The target is translation initiation factor IF-1 from Mycoplasma: MSKDSSKFSLEGKVVKMVTAENVKVELSNKKVMDCHLAKKLKKYSSYILEGDPVIVEIDPYDLSKGKIIERIKVR

The starting design is a 77-residue minibinder: SEEEEDDSPAAVARARAAARRAIDLLKRELPDDERGRFLVEILGDELNREGRISARWGRSAARFIRAYIAFKKRLAQ

This is the structural model for those sequences.
């Protein structure tokens, strides 16, 4: 079933990893958004470091926090 | 449904215009909304920063913005 998605994804950079539920991500406009790790990424939280590029999903019904759904692999 | 990765110049131009129109609509409809101003800034910067955006990105941004506006107006009722 194709999901009707109003959600939108943005690329950002991790600037502070406080906990899996509290990650600060800098977006392209230098503004920092409060985010949490998607459930599938929580077991990898020790591998997500400051400076890592990530994909953040935002929900028009709840903009208080973004959800990190993916870490962009870099060399 | 059609594949959404049509990045012909015409498709990109239409998607860019749709995203810009949605941002302008957000400014008009929710001028005092703090999170709306955040969206205008971040999505506007994305439109300006990249020399080329994908058509999919532009359509998704427009859809997201319009969903946000509708949601906020429903809450105001």
């Amino acid at each position: 079933m194709s999901k009707d998605s109003s959600k939108f994804s943005l690329e950002g950079k991790v600037v502070k990893m406080v906990t899996a539920e509290n990650v600060k991500v800098e977006l392209s406009n230098k503004k920092v958004m409060d985010c949490h790790l998607a459930k599938k990424l929580k077991k990898y939280s020790s591998y997500i470091l400051e400076g890592d590029p990530v994909i953040v999903e935002i929900d028009p019904y709840d903009l208080s926090k973004g959800k990190i759904i993916e870490r962009i692999k870099v060399r | 449904s059609e594949e959404e990765e049509d990045d012909s110049p015409a498709a990109v131009a239409r998607a860019r215009a749709a995203a810009r129109r949605a941002i302008d609509l957000l400014k008009r409809e929710l001028p005092d909304d703090e999170r709306g101003r955040f969206l205008v800034e971040i999505l506007g910067d994305e439109l300006n920063r990249e020399g080329r955006i994908s058509a999919r990105w532009g359509r998704s941004a427009a859809r997201f913005i319009r969903a946000y506006i509708a949601f906020k107006k429903r809450l105001a009722q």

The site on the target combines the hydrophobic strand residues F8, L10, L27 and I58 with a loop bearing P60, Y61 and L63, while S28, N29 and K31 form a polar edge. The binder covers it with its second and third helices. All structures and binding outcomes here come from computation, and none has been measured.

## Round 1: E46T

Binder E46, in helix 2, rests against target L10 and hydrogen-bonds to target S28. What happens with the shorter, uncharged side chain of E46T?

Result: Predicted affinity holds steady, and the starting design remains the baseline. T46 only grazes target S28, which suggests that the glutamate's contacts bring little net benefit.

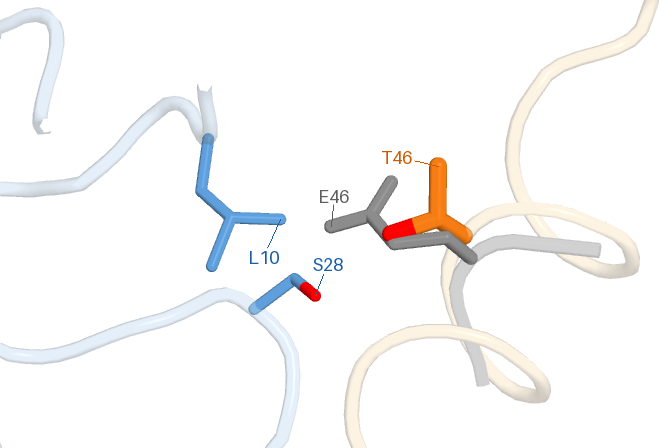
E46T beside target L10 and S28, with the old side chain in gray, the new one in orange and target residues in blue. Only one of the repeated predictions is pictured each time, with dashes for its possible hydrogen bonds; the text goes by what most predictions agree on, which may be fewer bonds.

## Round 2: D45N/S60Y

Binder D45 touches target N29, and S60, in helix 3, touches target F8. How does D45N/S60Y fare, removing a charge and adding a ring?

Result: The pair is computed to be neutral and is not kept. N45 hydrogen-bonds to the backbone of target S28, and Y60 lies against target F8. The edits may each matter little, or they may cancel.

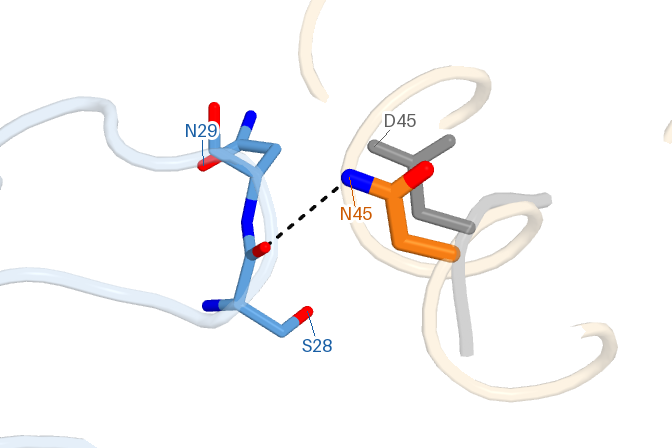
D45N with target S28 and N29.

## Round 3: F71Y

Binder F71, in helix 3, leans on target Y61. Does the hydroxyl added by F71Y matter?

Result: Predicted binding is about the same, so the baseline stands. Y71 keeps the contact and hydrogen-bonds to the backbone of target Y61, while binder D45 loses touch with target N29. The new bond may merely replace one with water.

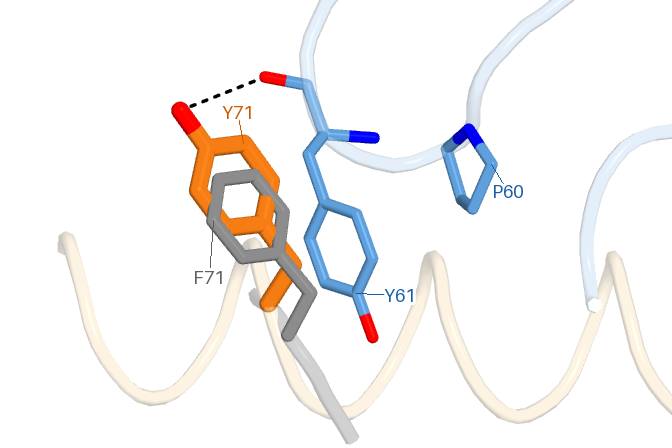
F71Y with target P60 and Y61.

## Round 4: R49H/W57I

Binder R49, in a loop, brushes target S28, and W57, in helix 3, sits against target F8. What does R49H/W57I do?

Result: Predicted affinity falls, and both edits are dropped. The variant cannot be placed reliably on the target, and the loss cannot be assigned to either edit alone.

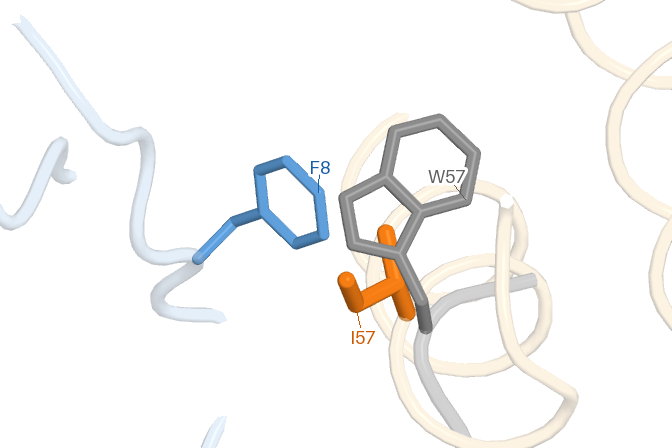
W57I near target F8, with the variant laid onto the earlier design's pose.

## Round 5: I42H

Binder I42, in helix 2, nestles against target L10 and L27. How does this patch receive I42H?

Result: The edit is predicted to diminish binding and is set aside. Its contacts are uncertain, but a polar imidazole is probably a poor partner for the target's leucines.

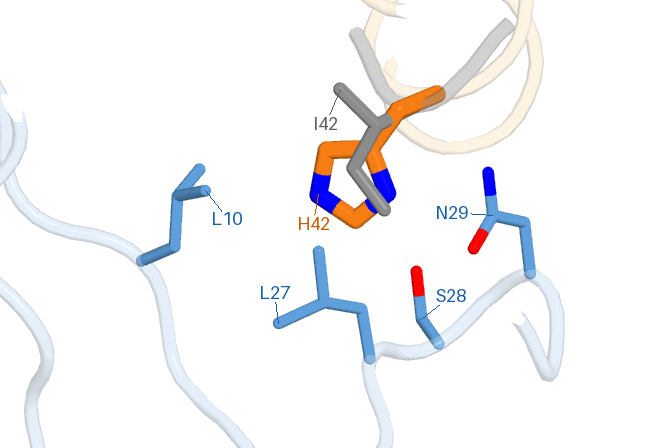
I42H with target L10, L27, S28 and N29.

## Round 6: W57F

W57F puts a smaller aromatic ring where the binder's tryptophan meets target F8. Does ring size count here?

Result: There is no clear change in predicted affinity, and the baseline keeps W57. F57 still meets target F8, so the full indole appears dispensable.

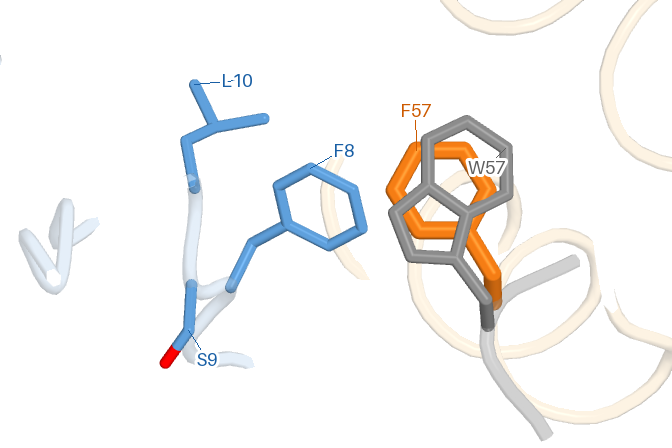
W57F with target F8, S9 and L10.

## Round 7: F64M

Binder F64, in helix 3, sits among target K7, F8, I58, D59 and P60. What follows when F64M trades the ring for a flexible hydrophobic chain?

Result: The trade is computed to be unfavorable, so F64 stays. No dependable arrangement of the complex emerges. A flat, rigid ring may fill this space between strands and loops better than methionine can.

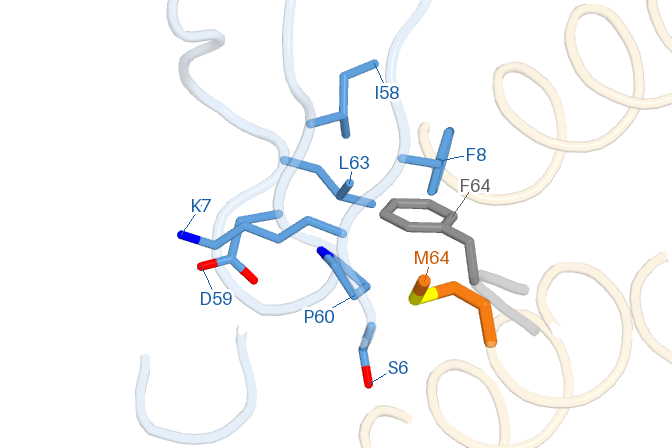
F64M among target residues including F8, I58 and P60.

## Round 8: W57L/F71Y

Binder W57 contacts target F8, and binder F71 contacts target Y61. What comes of changing both with W57L/F71Y?

Result: Predicted affinity falls, leaving the baseline as it is. The variant's contacts cannot be read with confidence. Because F71Y alone is neutral, suspicion rests on the leucine, whose branched shape may sit poorly here, though the combination could also be responsible.

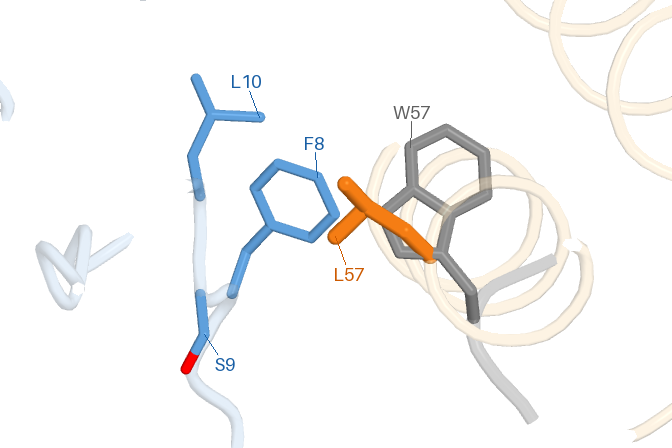
W57L with target F8, S9 and L10.

## Round 9: Y68W

Binder Y68, in helix 3, lies across target P60 and L63. How does that loop respond to the larger ring of Y68W?

Result: Tryptophan is predicted to diminish binding and is not adopted. The binder's placement becomes uncertain, perhaps because the indole is too bulky to lie as tyrosine does.

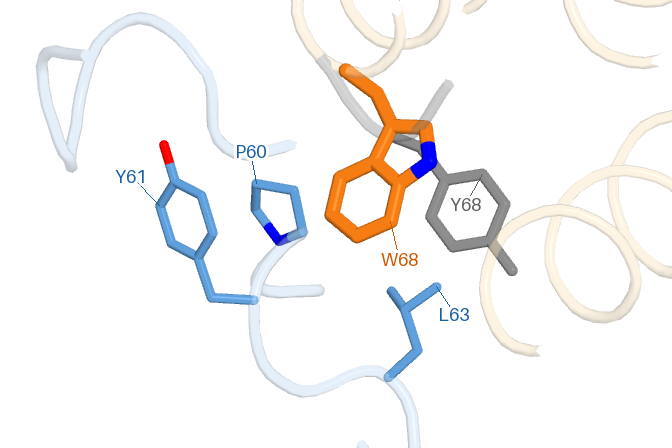
Y68W with target P60, Y61 and L63.

## Round 10: F64Y

F64Y keeps the binder's ring amid target K7, F8 and I58 through P60, and adds a hydroxyl. What difference does one oxygen make?

Result: Predicted affinity falls, and phenylalanine is retained. There is no trustworthy structure to inspect, but the hydroxyl may crowd the site or be buried without a partner.

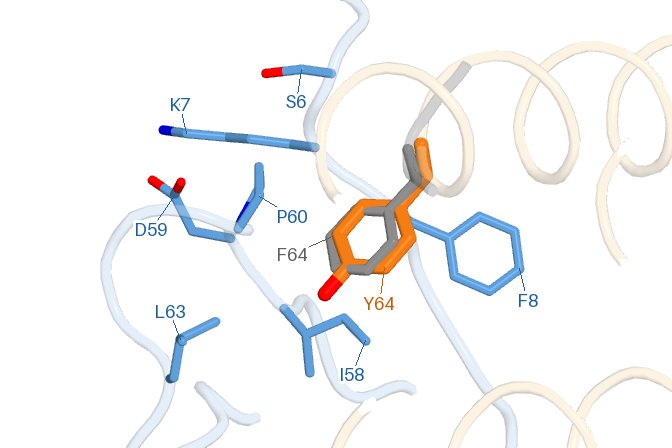
F64Y among target residues including F8, I58 and P60.

## Round 11: F64I

F64I offers a compact, branched side chain to the same target cluster around F8, I58 and P60. How does it compare with the ring?

Result: Isoleucine is computed to be unfavorable and is discarded, with its contacts unresolved. Together with methionine and tyrosine, it suggests that this position needs both phenylalanine's shape and its nonpolar tip.

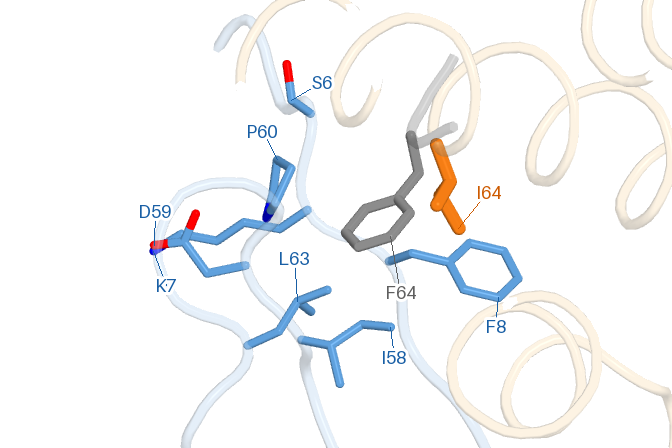
F64I near target F8, I58 and P60, with the variant laid onto the earlier design's pose.

## Round 12: E41D/W57Q

Binder E41, in helix 2, forms a salt bridge with target K31, while binder W57 rests on target F8. What happens when E41D/W57Q shortens the acid and replaces the indole with an amide?

Result: Predicted affinity rises, and this variant becomes the baseline. D41 gives up the salt bridge to touch and hydrogen-bond with target N29. Q57 only skims target F8, and binder S60 gains a hydrogen bond to the backbone of target K7. The helices may settle more comfortably, although neither edit can be credited separately. Position 57 evidently can do without a ring in this setting.

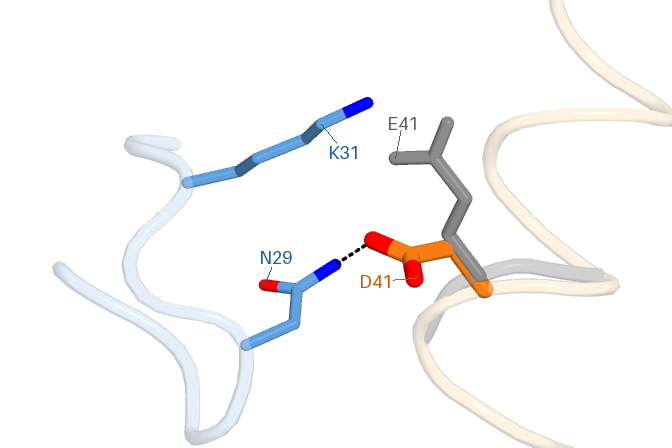
E41D with target N29 and K31.

## Round 13: Y68W

With D41 and Q57 now in the binder, Y68W again replaces the tyrosine that meets target P60 and L63. Does the new background change the answer?

Result: Predicted affinity falls sharply, so Y68 stays. Once more the complex cannot be modelled with confidence. A loss in both backgrounds points to a local mismatch with the target loop.

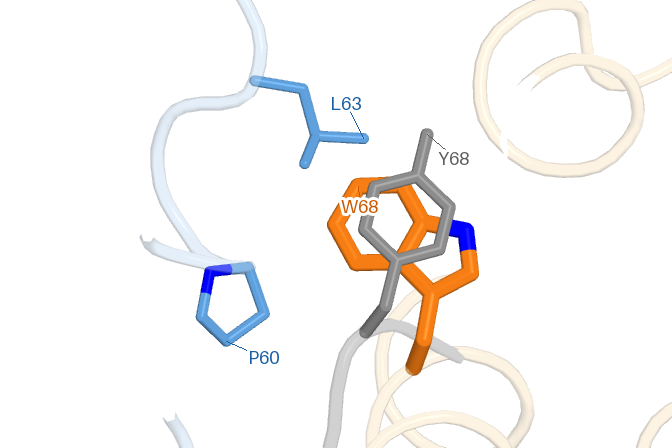
Y68W with target P60 and L63.

## Round 14: I42L

In the baseline, binder I42 touches target L10, L27 and N29. Does moving its branch point through I42L have an effect?

Result: The edit is predicted to boost binding and joins the baseline. L42 touches the same target residues, while binder F38 loses contact with target L27, so the contacts do not explain the gain. Leucine's shape or its greater preference for helices may contribute.

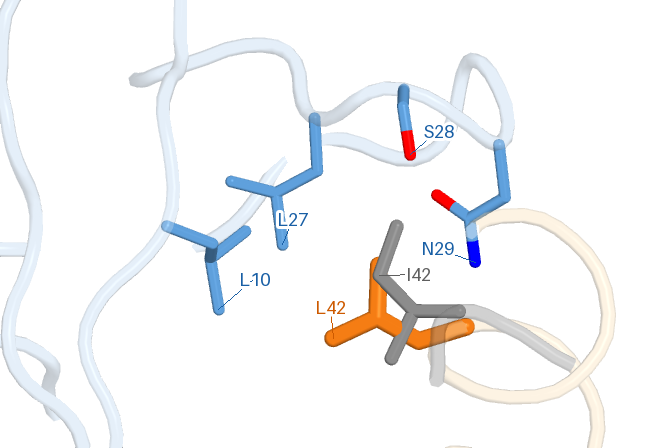
I42L with target L10, L27, S28 and N29.

## Round 15: R35H

Binder R35, in helix 2, lies along target L63. What does the shorter, mostly uncharged side chain of R35H do?

Result: The swap is computed to be about neutral, and the baseline keeps R35. H35 also contacts target L63, suggesting that covering this leucine matters more than carrying a charge.

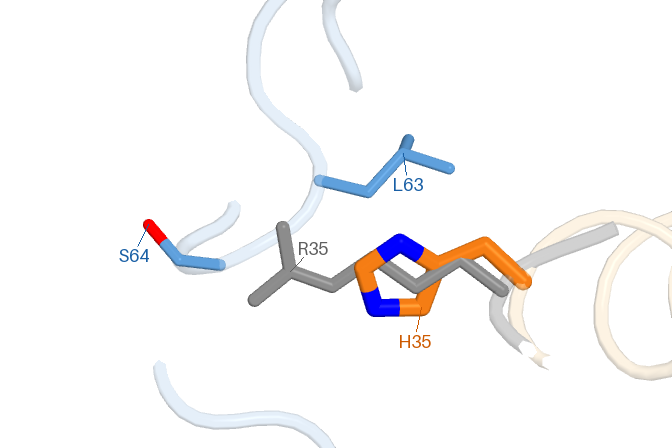
R35H with target L63 and S64.

## Round 16: D45T

Binder D45 now hydrogen-bonds to target S28 and touches target N29. How does D45T suit this polar edge?

Result: Threonine is computed to be favorable and is carried forward. T45 fits against target S28 and N29 without the hydrogen bond. A small, neutral side chain may cost less to withdraw from water than a carboxylate.

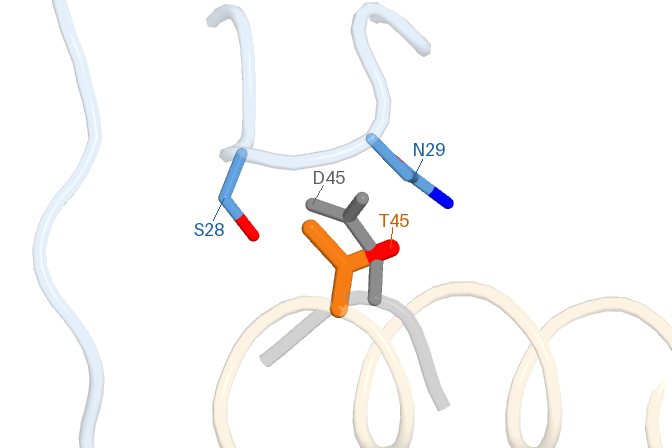
D45T with target S28 and N29.

## The best design

The best design carries E41D/I42L/D45T/W57Q: SEEEEDDSPAAVARARAAARRAIDLLKRELPDDERGRFLVDLLGTELNREGRISARQGRSAARFIRAYIAFKKRLAQ

Its predicted binding is far better than that of the start, and its interface is modelled with confidence.

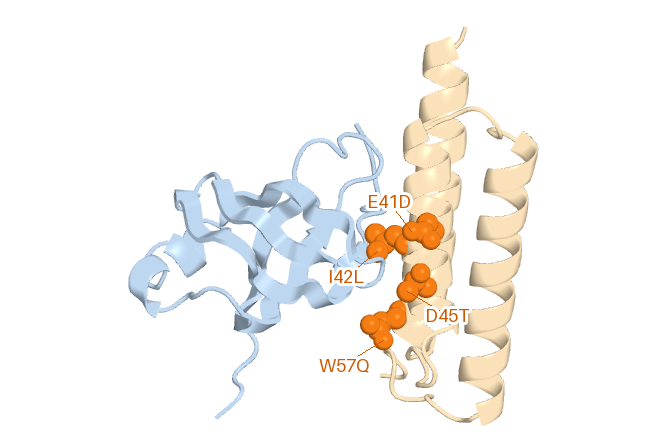
The whole final complex, with the target in pale blue, the binder in pale orange and side chains that differ from the start as orange spheres.

## What this target wants

On binder helix 3, the predictions favor phenylalanine at 64, seated among target F8, I58, P60 and L63, and tyrosine at 68, across target P60 and L63. On helix 2, they favor an aliphatic side chain at 42 against target L10 and L27, with leucine ahead of isoleucine.

Around this core, they favor polar side chains: threonine at binder position 45 beside target S28 and N29, and aspartate at 41 with glutamine at 57, which are supported only as a pair. Binder positions 35, 46 and 71 tolerate the alternatives tried, and an added hydrogen bond does not guarantee higher predicted affinity.

The binder residues to avoid, by these predictions, are methionine, isoleucine or tyrosine at 64, tryptophan at 68 and histidine at 42. Leucine and isoleucine at 57 also look doubtful, though each appears only alongside another edit.